Nanobody replacements at a lysine-rimmed, oily site on the ribonuclease P protein of Campylobacter portucalensis

The target was the protein component of bacterial ribonuclease P, the enzyme that trims the leading end of precursor tRNA. The site studied here sets a mixed chemical problem. Oily and aromatic target side chains, among them Phe9, Tyr13, Val39 and Ile76, lie close to several positively charged ones, Lys18, Lys42, Lys43 and Lys54, with polar Asn10 and His20 between. A binder has to cover the first kind without leaving the second kind unanswered. The structures and the verdicts below were all computed; nobody measured binding.

Target sequence: MSLKHQNDFNEIYQKANKWHCECAVIYFLEDRKCRFAVVASKKVGNAVKRNRAKRVMREILLKMEDDLKFGSFVFIAKKDINSMKFIDIYRNFKWSFKKLKALK

The binder was a nanobody, numbered sequentially along the chain shown.

Starting nanobody: DVQLVESGGGLVQPGGSLRLSCAASGDTDDIIIMGWYRQAPGKQRELVATIIVYELTGYADSVKGRFTISRDNAKNTVYLQMNSLRPEDTAVYYCNAEVLKGTYGSEDYWGQGTLVTVSS

In silico complex, binder last:
């Protein structure tokens, strides 16, 4: 379920654990419901670049969903995501999930 | 660095409306989250509404359905439309921005505040 439809970001922003990796800022709040949102910062660039960044982050979520705890995730892409290989983006996210205690 | 300037506060009757503005200048492309906080006399500052970059919004339970946060893409300006105002909404309202600093951090920037008084 997407956070976009719930308009509930205040709770997540106030309570979630936050981690900065090279390509994104990642928020995680453990919860019984699984919800996520992906956004791209202004420095990522034009609409094409921002939409690609969102697709990459959604792909990582799909690849890791069985490894993730239930909860709310917000991913904010940063500029460097444009110049990183997918494997390096994936490694950054996996490490971030470990640091956020978001892995099962 | 980012500078934030709030405007639009004032005195209004219960049931009335106000629109607050927050103009951002400086390194505005590094802003990832903006929000409105308020502080009533003798109380702690509380988060009222947030907006992530372009579209994701959130609200405190006490203002849901009455307040709307929005942005003007062209002007680096964030708005708080406050409808159906109540005396308990009386507070100094502060604009906040979370701004990326380097690869691995961020900092909060604050405006000077704008007073909203809701009184008969």
């Amino acid at each position: 379920m997407s956070l976009k439809h719930q308009n509930d970001f205040n709770e997540i922003y106030q309570k979630a654990n936050k981690w900065h990796c090279e390509c994104a800022v990642i928020y995680f709040l453990e919860d019984r419901k699984c919800r996520f949102a992906v956004v791209a910062s202004k420095k990522v660039g034009n609409a094409v670049k921002r939409n690609r960044a969102k697709r990459v982050m959604r792909e990582i979520l799909l690849k890791m969903e069985d490894d993730l705890k239930f909860g709310s995730f917000v991913f904010i892409a940063k500029k460097d995501i444009n110049s990183m290989k997918f494997i390096d983006i994936y490694r950054n996210f996996k490490w971030s999930f470990k640091k956020l205690k978001a892995l099962k | 660095d980012v500078q934030l300037v709030e405007s639009g506060g004032g005195l209004v009757q219960p049931g009335g409306s106000l629109r607050l503005s927050c103009a951002a200048s400086g390194d505005t492309d590094d802003i990832i989250i903006m929000g409105w906080y308020r502080q009533a006399p003798g109380k702690q500052r509380e988060l009222v509404a947030t907006i992530i970059v372009y579209e994701l919004t959130g609200y405190a339970d006490s203002v849901k359905g009455r307040f709307t946060i929005s942005r003007d893409n062209a002007k680096n300006t964030v708005y708080l439309q406050m409808n159906s105002l109540r005396p308990e909404d009386t507070a100094v309202y502060y604009c906040n921005a979370e701004v990326l600093k380097g690869t691995y951090g961020s900092e909060d920037y604050w405006g000077q505040g704008t007073l909203v008084t809701v009184s008969s």

The first mutant carried D30N, Y54I and G58A, and it was far less likely to bind, by the model, than the starting design. Asp30, in CDR1, had formed a salt bridge with target Lys43; Tyr54, in CDR2, had lain against Lys42; Gly58 had only grazed Asn10 and its neighbors. The mutant could not be placed with confidence, so its new contacts are unknown. One likely factor is that asparagine has no charge to offer a lysine, but the three replacements were not separated.

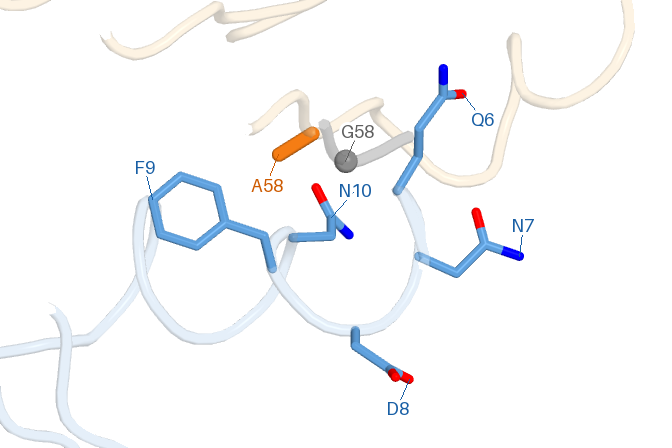
Replacement G58A of the binder, with target residues Asn7, Phe9 and Asn10; the old side chain is gray, the new one orange and the target blue. Only one of the repeated predictions is pictured each time, with dashes for its possible hydrogen bonds; the discussion ignores those that don't recur across predictions.

Next came D30E, I52L and L56A, again on the starting design, and the mutant was predicted to be far less likely to bind. Ile52 had covered target Phe9 and Ile76, and Leu56 had rested on Lys4, Ala37 and Val39. No reliable docked structure came back. Alanine is much smaller than leucine, so lost oily cover is a plausible cause. D30E kept the negative charge, which shows only that charge at position 30 did not rescue this combination.

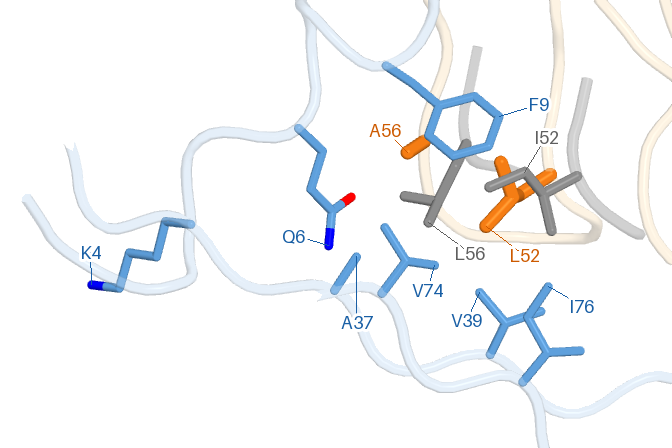
Replacements I52L and L56A of the binder, near target residues Phe9, Val39 and Ile76.

The mutant with G58S, Y104H and G105L was also far less likely to bind, by the model, and the starting design stayed in place. Tyr104, in CDR3, had sat against target Cys21, while Gly58 and Gly105 had made only slight contact, Gly105 with His20. The mutant's position on the target was uncertain. Both glycines gained a side chain where there had been none, and crowding may have contributed.

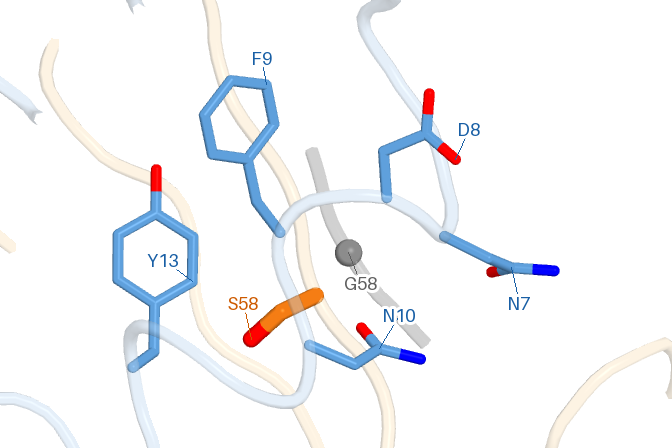
Replacement G58S of the binder, near target residues Phe9, Asn10 and Tyr13.

I32H, Y59F and N96R were then combined, and the model rated this mutant far less likely to bind. Ile32, in CDR1, had covered target Ile76. Tyr59 had hydrogen-bonded to Asn10 through its backbone, which Y59F need not disturb, and Asn96 had been only marginally near Tyr13. With no dependable pose to compare, the best inference is that polar histidine suits an oily neighbor such as Ile76 less well than isoleucine does.

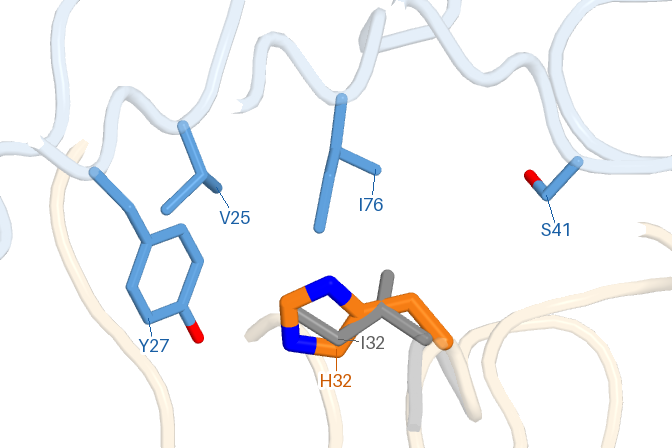
Replacement I32H of the binder, near target residues Tyr27 and Ile76.

The mutant with G58Y and Y104M was far less likely to bind, by the model, than the starting design, which was kept. G58Y put a large ring in CDR2 where glycine had slipped past target Phe9 and Asn10; Y104M exchanged the aromatic ring near Cys21 for a flexible chain. The predicted complex was not trustworthy. Bulk at position 58 is a reasonable suspect, though Y104M could have done the harm.

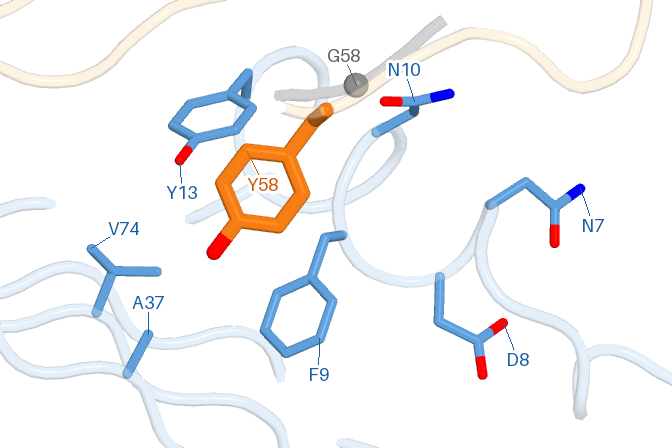
Replacement G58Y of the binder, near target residues Phe9, Asn10 and Tyr13.

With Y54K, L56T and Y104R, the mutant was predicted far less likely to bind, and the working design did not change. Tyr54 had been in contact with target Lys42, Leu56 with Lys4, Ala37 and Val39, and Tyr104 with Cys21. The model settled on no firm arrangement for the replacements. Two of them added positive charge to a binder facing a lysine-rich surface, and repulsion probably counted against it.

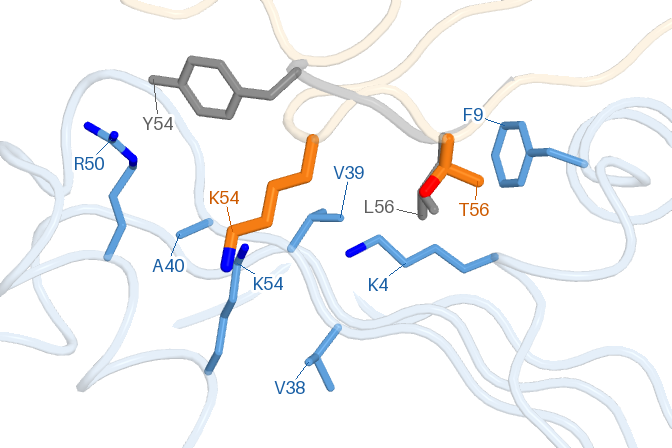
Replacements L56T and Y54K of the binder, laid onto the earlier design's pose near target residues Phe9, Val39 and Lys54.

V53R, Y59K and E98P made up the next mutant, which was far less likely to bind, by the model. Val53 had touched target Ser41, and Tyr59 had held Asn10 by its backbone. Glu98, in CDR3, had hydrogen-bonded to Tyr13 and Tyr27 and paired with Lys18. How the mutant would sit was left unresolved. It again gained two positive charges near a positive surface, a likely handicap, but E98P also removed an acid and nothing tells these effects apart.

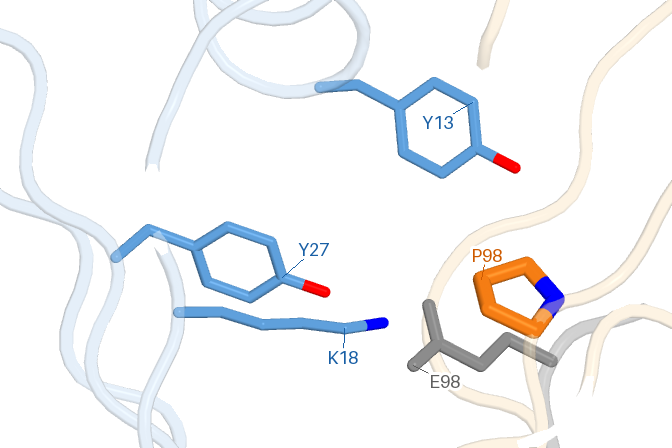
Replacement E98P of the binder, near target residues Tyr13, Lys18 and Tyr27.

The mutant with I32V, T57S and Y59S was predicted far less likely to bind than the starting design, so the latter was retained. Ile32 had covered target Ile76, Thr57 had hydrogen-bonded to Asn7, and Tyr59 had made its backbone bond to Asn10. No confident structure was obtained. I32V and T57S are mild changes, each trimming a little oily surface; Y59S is more drastic. The contacts do not say which mattered.

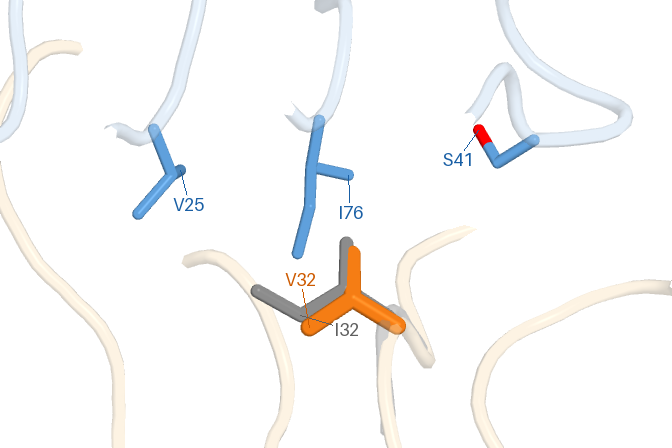
Replacement I32V of the binder, near target residues Val25 and Ile76.

I33V and T50M were joined in the next mutant, and it was far more likely to bind, by the model, so it became the working design. Ile33, in CDR1, had touched target Phe9, Tyr13, Tyr27 and Ile76; Val33 kept only Tyr13. Thr50, in CDR2, had hydrogen-bonded to Asn10 and lain on Tyr13; Met50 gave up those bonds and covered Phe9 and Tyr13. Binder Tyr104 also reached His20. On paper more contacts were lost than gained, so the list does not explain the size of the change, nor which replacement drove it.

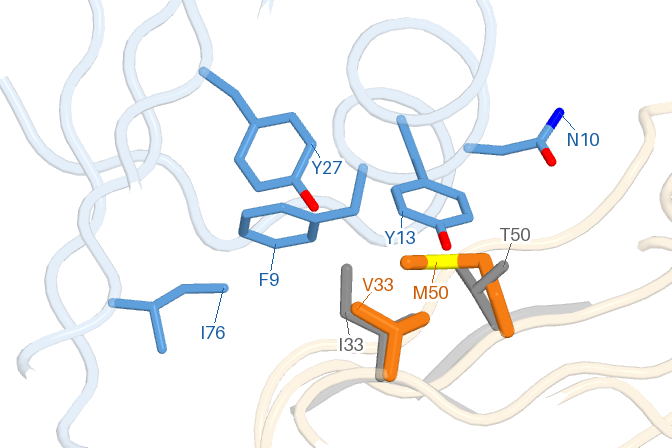
Replacements T50M and I33V of the binder, near target residues Phe9, Asn10 and Tyr13.

On that new design, M50T and T57I gave a mutant about as likely to bind, by the model, and the working design was left as it was. Thr50 recovered its hydrogen bonds to target Asn10 and its contact with Tyr13, while Ile57, like Thr57 before it, made only light contact with Phe9. Oily cover by methionine and polar bonding by threonine seem to have been roughly interchangeable here. Since Val33 was present throughout, this hints that I33V mattered more than T50M in the preceding gain, without proving it.

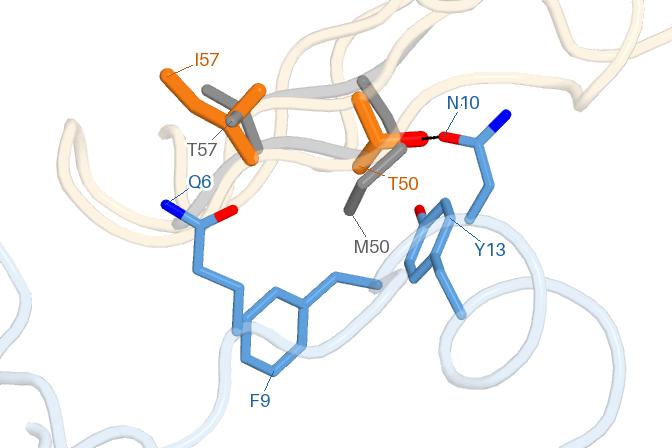
Replacements M50T and T57I of the binder, near target residues Phe9, Asn10 and Tyr13.

The mutant with V53A, Y54F and S106D was more likely to bind, by the model, and it became the working design. Ala53 kept contact with target Val39 but left Ala40 and Ser41, and Phe54 lost the steady contact Tyr54 had made with Lys42. In CDR3, Ser106 had hydrogen-bonded to Lys18; Asp106 formed a salt bridge with it and a hydrogen bond to His20. An acid facing a lysine is the most natural explanation for the gain, although the three were tested together.

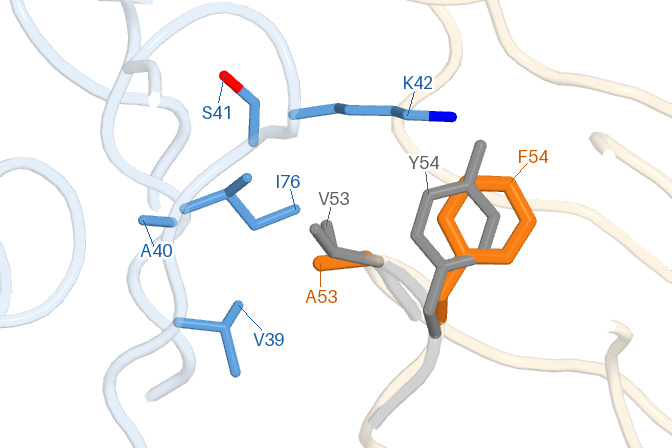
Replacements V53A and Y54F of the binder, near target residues Val39, Ser41 and Lys42.

G58A returned, this time with G105S, and the mutant was far less likely to bind, by the model, than the working design. Here the pose could be read. Ala58 lay against target Phe9, and Ser105 stayed at the fringe of His20, as Gly105 had. Elsewhere, Met50 lost Phe9 and Glu98 exchanged its hydrogen bond to Tyr13 for one to Tyr27. The new methyl group may have nudged CDR2 out of its preferred fit, but G105S was present too.

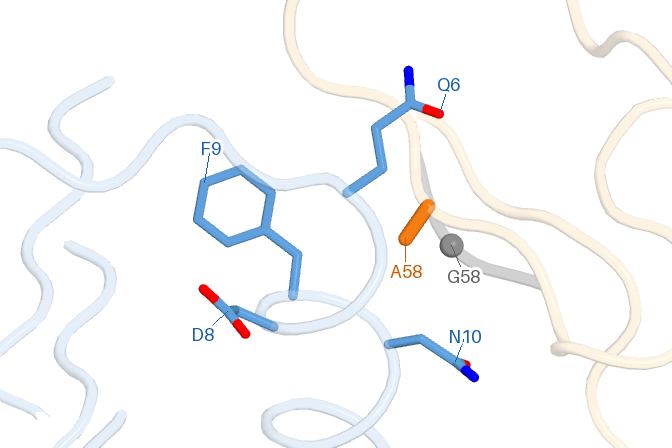
Replacement G58A of the binder, near target residues Asp8, Phe9 and Asn10.

D30L and D106N together gave a mutant predicted far less likely to bind, and the working design stood. Asp30 had been paired with target Lys43, and Asp106 with Lys18 while also bonding to His20. The mutant had no dependable pose. Both replacements removed a negative charge opposite a lysine, and that shared loss is the likeliest reason.

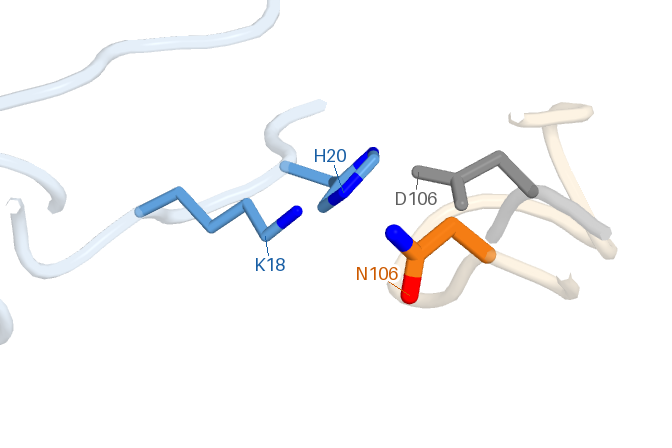
Replacement D106N of the binder, near target residues Lys18 and His20.

M50T, Y59E and E98N were combined next, and this mutant was more likely to bind, by the model, and was carried forward. Thr50 again hydrogen-bonded to target Asn10 and touched Tyr13. Glu59 lost the backbone bonds Tyr59 had made to Asp8 and Asn10, and Asn98 gave up the salt bridge with Lys18 and the bond to Tyr13. Asp106 still paired with Lys18, so the acid at 98 may have become partly redundant. The contacts do not show what Y59E contributed.

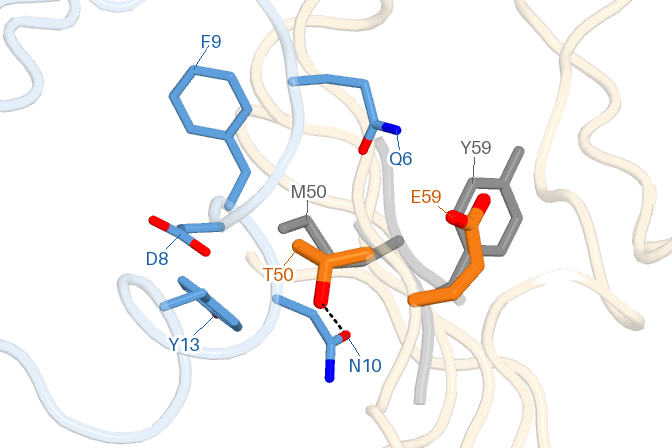
Replacements M50T and Y59E of the binder, near target residues Asp8, Phe9, Asn10 and Tyr13.

The mutant with I52M and Y104R was less likely to bind, by the model, than the working design, which remained. Met52 kept target Phe9 and Val74 and added Tyr13 and Tyr27, but let go of Ile76. Arg104 held Cys21 and lost His20, and binder Ile32 no longer covered Ile76. A positive arginine in place of an aromatic ring is a doubtful choice on this lysine-rich surface, though I52M may share the blame.

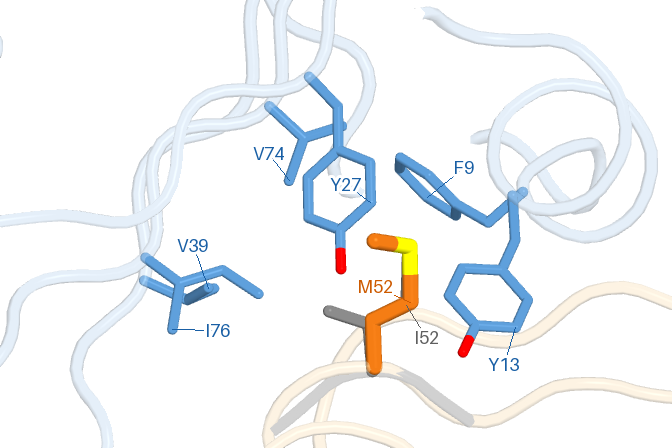
Replacement I52M of the binder, near target residues Phe9, Tyr13, Val74 and Ile76.

T57P, E59Y and D106E went in together, and the mutant was far less likely to bind, by the model. Pro57 gained a backbone hydrogen bond with target Phe9, Tyr59 regained its backbone bonds to Asp8 and Asn10, and Glu106 kept both the salt bridge with Lys18 and the bond to His20. Against that, Ile32 lost Ile76 and Thr50 lost its backbone bond to Asn10. These losses look too modest to account for so large a drop, and the cause stays open.

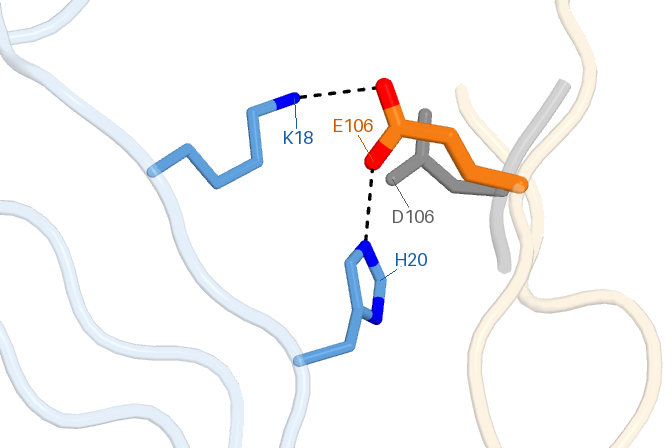
Replacement D106E of the binder, near target residues Lys18 and His20.

The mutant with D29I, I32S and L56P was far less likely to bind, by the model, and the working design was kept. Asp29 had formed a salt bridge with target Lys42, Ile32 had covered Ile76, and Leu56 had rested on Phe9 and Val39. The model could not place the mutant reliably. D29I put an oily group where an acid had met lysine, and I32S put a polar one where oil had met oil; both mismatches probably hurt.

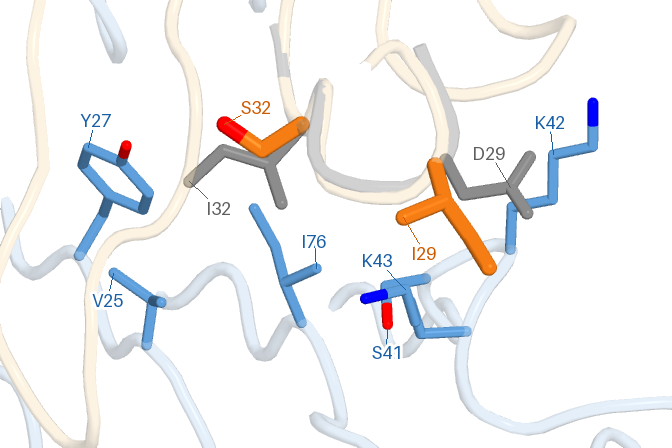
Replacements I32S and D29I of the binder, laid onto the earlier design's pose near target residues Lys42, Lys43 and Ile76.

The overall best was therefore the mutant that had brought in M50T, Y59E and E98N. It differed from the start by I33V, V53A, Y54F, Y59E, E98N and S106D, with Thr50 restored, and was predicted far more likely to bind than the starting design.

Final nanobody: DVQLVESGGGLVQPGGSLRLSCAASGDTDDIIVMGWYRQAPGKQRELVATIIAFELTGEADSVKGRFTISRDNAKNTVYLQMNSLRPEDTAVYYCNANVLKGTYGDEDYWGQGTLVTVSS

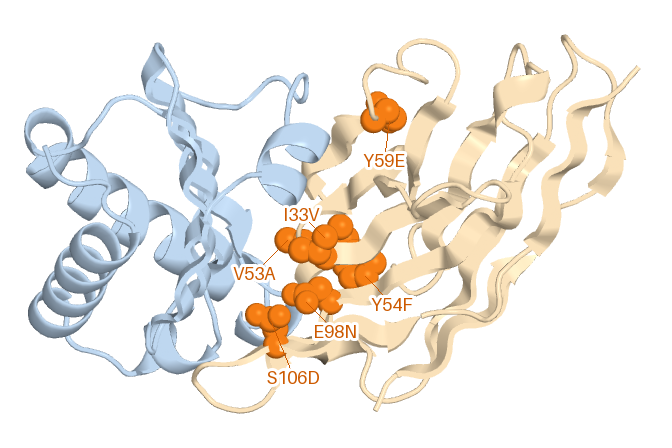
The whole final complex, with the target in pale blue, the binder in pale orange and the side chains that differ from the start as orange spheres.

Taken together, the predictions favor a binder that matches this site patch by patch. For the oily part of the target, they favor isoleucine at 32 and 52, valine at 33 and leucine at 56, covering Phe9, Tyr13, Val39, Val74 and Ile76; every substitute tried at 32, 52 and 56 came in a mutant that scored lower. For the lysines, they favor aspartate at 29, 30 and 106, facing Lys42, Lys43 and Lys18. Glutamate at 30 or 106 appeared only in less favored mutants, so charge alone may not suffice. Threonine at 50 suits Asn10, with methionine a near equal. Tyrosine at 104, beside His20 and Cys21, and glycine at 58 and 105 are best left alone on this evidence. Positions 53, 54, 59 and 98 accepted some changes, but not all. What the predictions advise against is added positive charge, polar groups facing Ile76, and side chains in place of those glycines. Most replacements were tested in company, so these are leanings rather than isolated effects.